Nanobody design against an Anaerovibrio helix-turn-helix protein

Target sequence: MSVFSSLIKECRLNQKLSIRSAATLIGISYTYLNNLEKGLDKSTGTINKPTPETLKLISSAYHLEYSYLLELWGYLAKSDLEVSPKVQELLTTCKGFTDKDIDLVIEFAKYLLWKNSKET

Starting nanobody, numbered sequentially along the chain: QVQLVESGGGLVQAGGSLRLSCAASGRTIRGLRVGWFRQAQGKEREFVATINWNGRRIYYTNSVKGRFTISRDDATNTVYLQMNSLKPEDTAIYYCAAGGNLYYSGYYREEEYNYWGQGTQVTVSS

Here is the predicted structure of the unmutated complex.
Amino acid sequence: MSVFSSLIKECRLNQKLSIRSAATLIGISYTYLNNLEKGLDKSTGTINKPTPETLKLISSAYHLEYSYLLELWGYLAKSDLEVSPKVQELLTTCKGFTDKDIDLVIEFAKYLLWKNSKET
Amino acid sequence: QVQLVESGGGLVQAGGSLRLSCAASGRTIRGLRVGWFRQAQGKEREFVATINWNGRRIYYTNSVKGRFTISRDDATNTVYLQMNSLKPEDTAIYYCAAGGNLYYSGYYREEEYNYWGQGTQVTVSS
Repeated sequence: MSVFSSLIKECRLNQKLSIRSAATLIGISYTYLNNLEKGLDKSTGTINKPTPETLKLISSAYHLEYSYLLELWGYLAKSDLEVSPKVQELLTTCKGFTDKDIDLVIEFAKYLLWKNSKET
Repeated sequence: QVQLVESGGGLVQAGGSLRLSCAASGRTIRGLRVGWFRQAQGKEREFVATINWNGRRIYYTNSVKGRFTISRDDATNTVYLQMNSLKPEDTAIYYCAAGGNLYYSGYYREEEYNYWGQGTQVTVSS
């Protein structure tokens, strides 16, 4: 039984949830959760790697760090997804910007760095 | 289902040291973020320190940086706060907090943590 499968089973049992109740809480099918908890004991086939979206749902339901679940499945080779709320807001705001727009944001950030260094 | 119990508080002279422990039971802390918060009399509870699941991302509030060290031992299900060079301003009830969906931010906000201890008093005399 993999570390991931053991972990999510332990989390479910700690909250005293049936597989059906836990699947509803997470927002995935009963069958899918059952397969995830059984792990890779089916050595003749690969268990479909859960998507980052599925791992996010599990992290929310079980109060686990999302970056931990991502790393268990190899999504984060050098994960540091923890930034300040303001930096996170900036990243979200810039999602969908063109490279040209991003260049302008970078130039303004460089200006602020220069300005702040002169004011010390 | 997680029970957090803080210990190690007490009365100490300014400049002294204390080591707080947060013992977890009912569930492993493996995969959880753990933080320390404190509340001085008449003030709102404030963030002190946090440590992520693998111990590589540690943050402190500015007033304790360089004096306090947070650590975790998942094998004993315990988190520690080593407090050195204590000041009267550090006098507070210290709370251990764990859990939460913190994948981008929020480590300093108490509403992002799902499990809380009852707290341990730290008093630093001048």

All structures and binding changes described here are computational predictions rather than experimental observations.

Round 1. Changing Tyr103 to Glu and Tyr115 to His in CDR3 gives a variant that scores below the parent, the best design so far. The tyrosines rest against target Tyr66 and His63, respectively, and the variant has no reliable placement. Lost aromatic packing may be responsible, but the two effects cannot be separated.

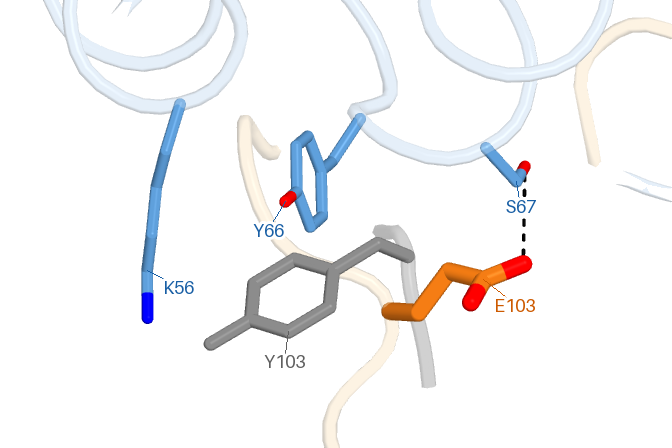
Tyr103 to Glu near target Lys56, Tyr66 and Ser67, with the old side chain gray, the new one orange and target residues blue. Dashes in these pictures mark polar contacts in a single prediction; only those that persist from model to model count as bonds in the text.

Round 2. Tyr108 to Arg in CDR3 scores about level with the parent and is not kept. Tyr108 lies against target Pro85, whereas Arg finds no stable partner. Binder Tyr103 also leaves target Tyr66, while the binder's Thr28 backbone gains a hydrogen bond to target Glu10, perhaps offsetting the losses.

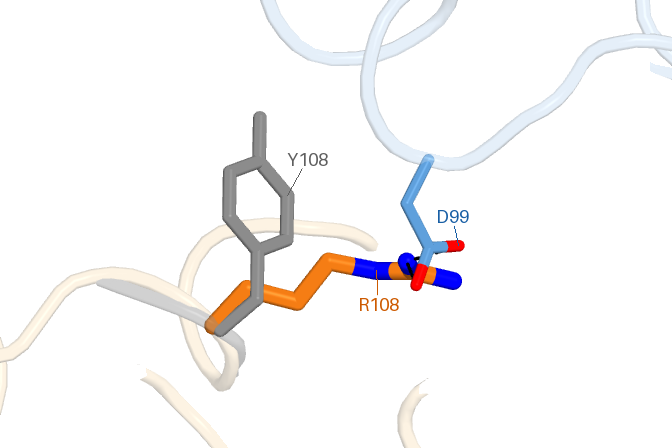
Tyr108 to Arg, with target Asp99 and the old binder overlaid on the new pose.

Round 3. Thr28 to Val in CDR1, with Tyr103 to His and Tyr104 to Leu in CDR3, scores below the parent. Thr28 only grazes target Glu10, while the tyrosines pack against target Tyr66 and Gln88. Shrinking both may remove useful surface, though the variant's pose is too uncertain to tell.

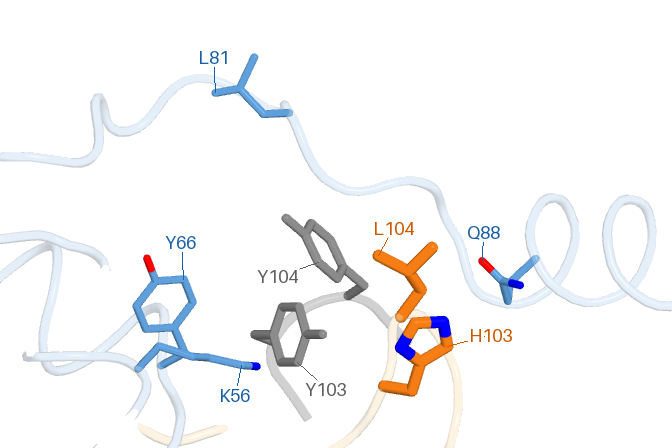
Tyr104 to Leu and Tyr103 to His, with target Lys56, Tyr66, Leu81 and Gln88.

Round 4. Thr28 to Ala scores roughly the same as the parent, which stays. Either side chain just brushes target Glu10, and binder Arg30 picks up packing against target Tyr68. The threonine hydroxyl seems to contribute little in this pose.

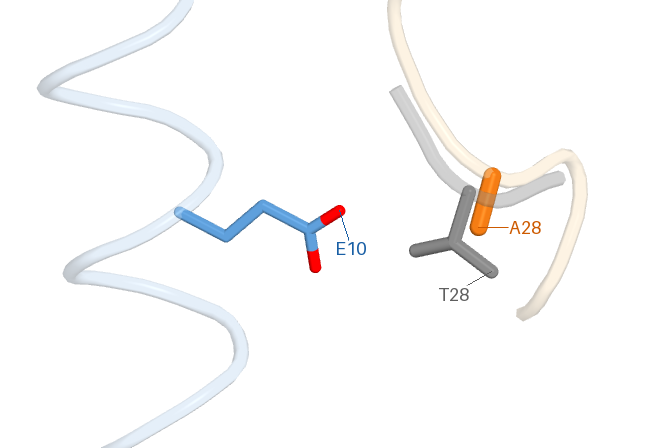
Thr28 to Ala beside target Glu10.

Round 5. Gly26 to Arg and Arg33 to Lys in CDR1, plus Gly100 to Ile in CDR3, score far below the parent. In the parent, the glycine backbones hydrogen-bond to target Asn14 and His63, and Arg33 forms salt bridges with target Glu65 and Glu82. No dependable pose emerges. Bulky replacements for glycine could obstruct close backbone approach, but no single substitution can be blamed.

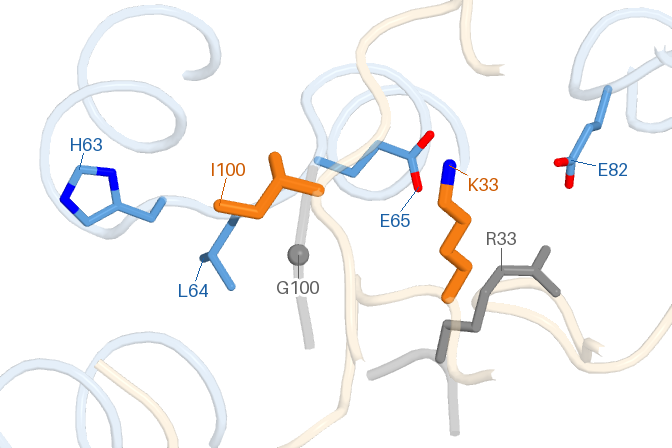
Gly100 to Ile and Arg33 to Lys, with target His63, Leu64, Glu65 and Glu82.

Round 6. With Gly99 to Asp in CDR3, the design scores far below the parent. Gly99 makes only glancing contact with target His63, and the variant cannot be placed with confidence. A charged side chain may crowd this spot or distort the neighbouring binder Gly100, which bonds to the His63 backbone.

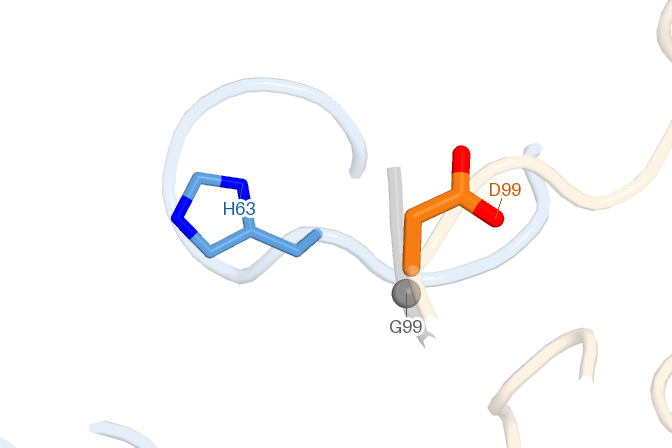
Gly99 to Asp near target His63, with the variant overlaid on the parent's pose.

Round 7. Asn101 to Ala in CDR3 scores on a par with the parent and is set aside. Asn101 packs against and hydrogen-bonds to target Ser60, while Ala merely skims target Leu64, Glu65 and Tyr66. Binder Asn114 also loses its hydrogen bond to target His63. Neither bond appears essential here.

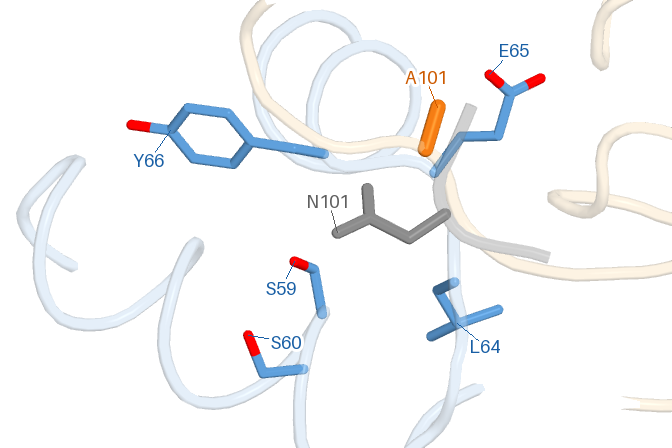
Asn101 to Ala, with target Ser60, Leu64, Glu65 and Tyr66.

Round 8. Leu32 to Gln and Arg33 to Lys in CDR1, with Tyr104 to Phe in CDR3, score above the parent, and all three carry forward. Leu32 packs against target Leu64, whereas the Gln amide hydrogen-bonds to the target's His63 backbone. Lys33 still lies against target Glu65, without arginine's bridge to Glu82. Residue 104 trades target Gln88 for a faint contact with Glu65. The pose shifts: binder Asn101 gives up its bond to target Ser60 and pairs backbones with Tyr66, while binder Leu102 settles against target Lys56 and Tyr66 as binder Tyr103 leaves. This closer backbone pairing may explain the gain, which belongs to the set.

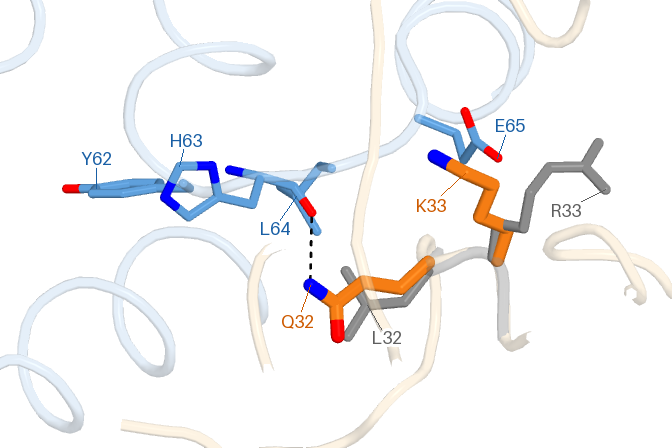
Leu32 to Gln and Arg33 to Lys along target Tyr62 to Glu65, with the old binder overlaid on the new pose.

Round 9. Asn54 to Ser in CDR2 scores above the parent and is adopted. Neither residue touches the target consistently, so contacts do not explain the result.

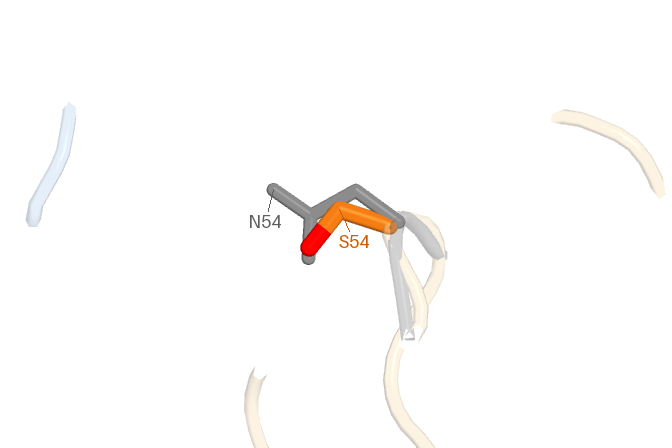
Asn54 to Ser, with the old binder overlaid on the new pose and no target residue close enough to draw.

Round 10. Combining Gly31 to His in CDR1 with Ser105 to His and Tyr115 to Gln in CDR3 scores far below the parent. Gly31 and Ser105 make backbone hydrogen bonds with target Glu65 and Glu82, respectively, and Tyr115 leans on target His63. The variant's position is unresolved. Crowded backbone bonds and lost aromatic packing are both plausible causes.

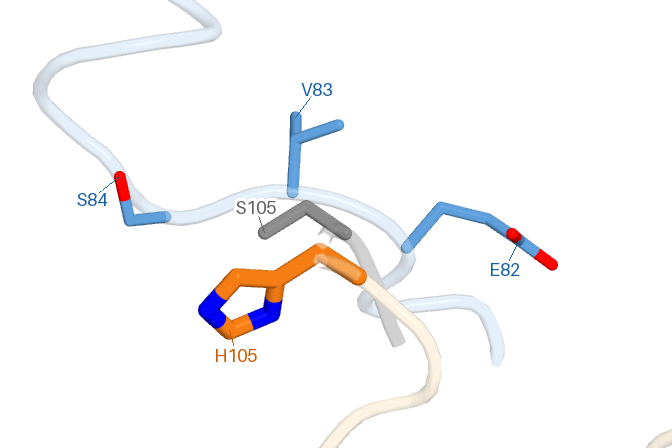
Ser105 to His near target Glu82, Val83 and Ser84, with the variant overlaid on the parent's pose.

Round 11. Lys33 to Arg, a reversion, scores far below the parent. In this parent Lys33 both packs against target Glu65 and forms a salt bridge with it, while the Arg variant has no trustworthy pose. The charge is unchanged and the starting design accommodates Arg, so the broader guanidinium group probably suits only the earlier arrangement.

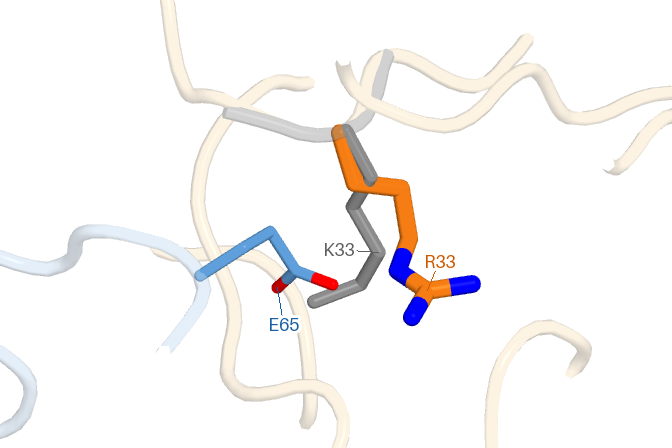
Lys33 to Arg beside target Glu65, with the variant overlaid on the parent's pose.

Round 12. For Leu102 to Phe, the result scores below the parent. Leu sits against target Lys56 and Tyr66, but Phe moves to target Leu81 and pairs backbones with Glu82. Binder Lys33 and Trp53 gain backbone bonds to target Glu65, and binder Asn52 bonds to target Asp80. However, binder Gln32 loses its bond to target His63, and binder Lys33 and Arg57 lose packing. The ring may fit leucine's site poorly, forcing an unfavorable exchange.

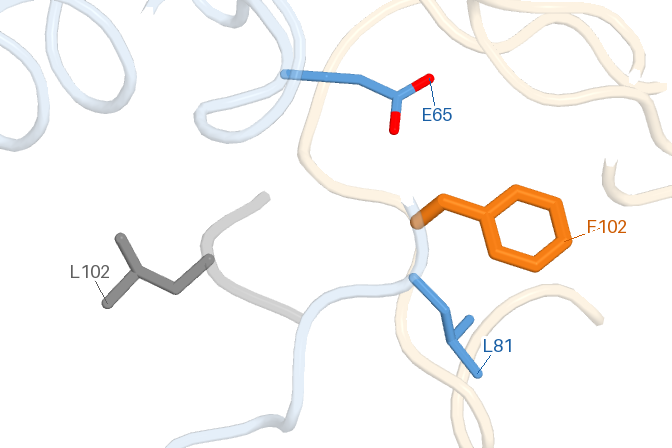
Leu102 to Phe, with target Glu65 and Leu81 and the old binder overlaid on the new pose.

Round 13. Gly31 to Ala with Asn101 to Gly scores far above the parent and becomes the new parent. Ala31 keeps the backbone bond to target Glu65, and its methyl adds packing against a hydrophobic patch of target Leu7, Leu64 and Tyr68. Asn101 bonds through its backbone to target Glu65 and Tyr66, whereas Gly101 pairs with the Leu64 and Tyr66 backbones. Binder Arg27 and Thr28 now hydrogen-bond to target Glu10, and Thr28 packs against target Cys11. Binder Gly26 and Arg27 release target Asn14, and binder Arg30 loses its packing on target Tyr68. Burying the methyl and freeing the backbone at 101 could both help, but neither is tested alone.

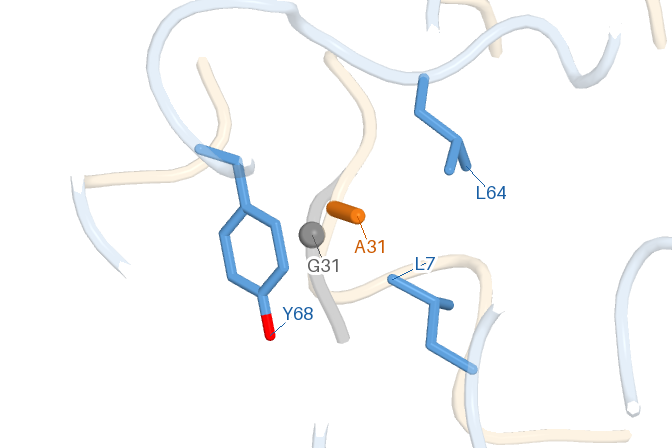
Gly31 to Ala, with target Leu7, Leu64 and Tyr68.

Round 14. Asn52 to Leu in CDR2, with Gly106 to Tyr and Asn114 to Leu in CDR3, scores far below the parent. Asn52 grazes target Glu65, Gly106 has no lasting contact, and Asn114 packs against and hydrogen-bonds to target His63. Leu cannot supply that bond, but its loss is tolerated in round 7, so altered loop shape may also matter. The pose is too doubtful to decide.

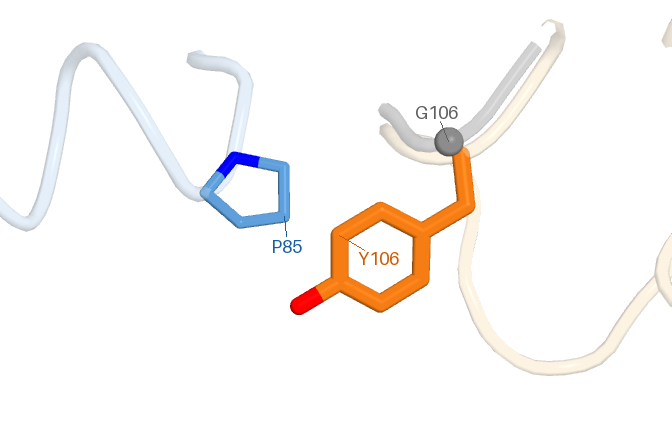
Gly106 to Tyr near target Pro85, with the variant overlaid on the parent's pose.

Round 15. The combination of Arg30 to Gly in CDR1, Arg57 to Ile in CDR2 and Leu102 to Lys scores below the parent. Residue 30 brushes target Tyr68 either way, and Ile57 drops arginine's light contacts with target Ser79, Asp80 and Glu82. Lys102 abandons target Lys56 and Tyr66, possibly repelled by the like charge. The pose moves, and binder Thr28 swaps its hydrogen bonds to target Glu10 for packing alone. Any of these losses could contribute.

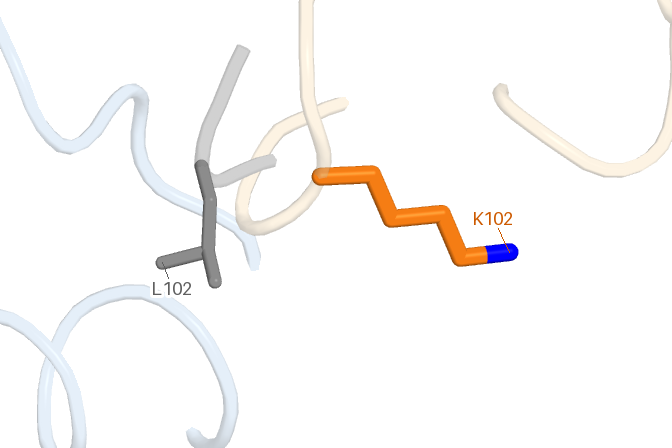
Leu102 to Lys, with the old binder overlaid on the new pose and no target residue close enough to draw.

Round 16. Ala31 to Val, Gln32 to Ser and Leu102 to Asn together score far below the parent. No credible pose remains, so explanations are tentative. Val may overfill the space by target Leu7, Leu64 and Tyr68, Ser may not reach the target's His63 backbone, and polar Asn is a poor substitute for leucine against target Lys56 and Tyr66.

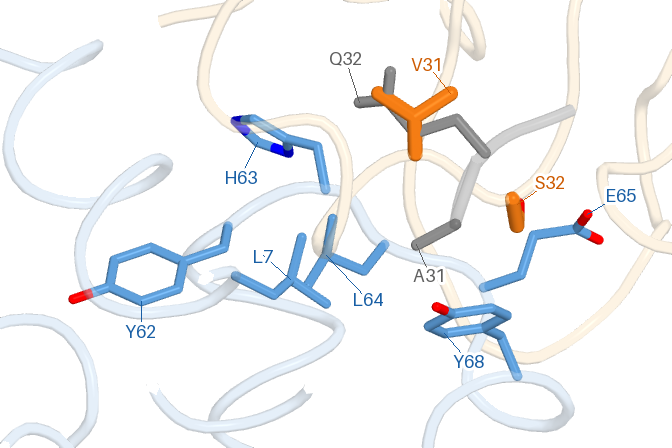
Ala31 to Val and Gln32 to Ser near target Leu7, His63, Leu64 and Tyr68, with the variant overlaid on the parent's pose.

The best design comes from round 13. It scores far above the start, has a confidently predicted interface, and carries Ala31, Gln32, Lys33, Ser54, Gly101 and Phe104.

Final sequence: QVQLVESGGGLVQAGGSLRLSCAASGRTIRAQKVGWFRQAQGKEREFVATINWSGRRIYYTNSVKGRFTISRDDATNTVYLQMNSLKPEDTAIYYCAAGGGLYFSGYYREEEYNYWGQGTQVTVSS

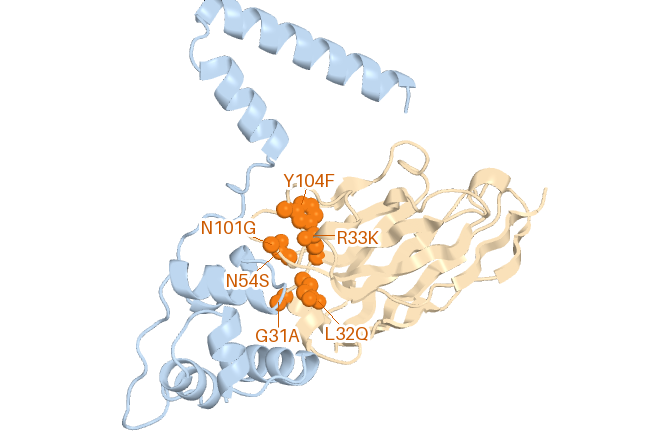
The final complex, with the target pale blue, the binder pale orange and side chains that differ from the start as orange spheres.

The predictions favor a binder that hydrogen-bonds to the target backbone from His63 to Tyr66, using small residues at binder positions 31, 100 and 101 and the Gln32 amide. Binder Ala31 offers a methyl to target Leu7, Leu64 and Tyr68, Lys33 lies along target Glu65, and aliphatic Leu102 covers target Lys56 and Tyr66. Around this core, binder Thr28 supplies a hydroxyl to target Glu10, and Asn114 and aromatic Tyr115 meet target His63. Binder Trp53, never varied, spreads its ring over target Glu65, Ser67, Tyr68 and Glu71. Ser is preferred to Asn at binder position 54, for no evident reason.

In the backgrounds tested, the predictions disfavor Asp at binder position 99, Phe at 102, and Arg at 33 once Gln32 and Phe104 are present. Residues larger than Ala at 31, bulk at 100 and polar residues at 102 also look unfavorable, although that evidence comes only from combined substitutions.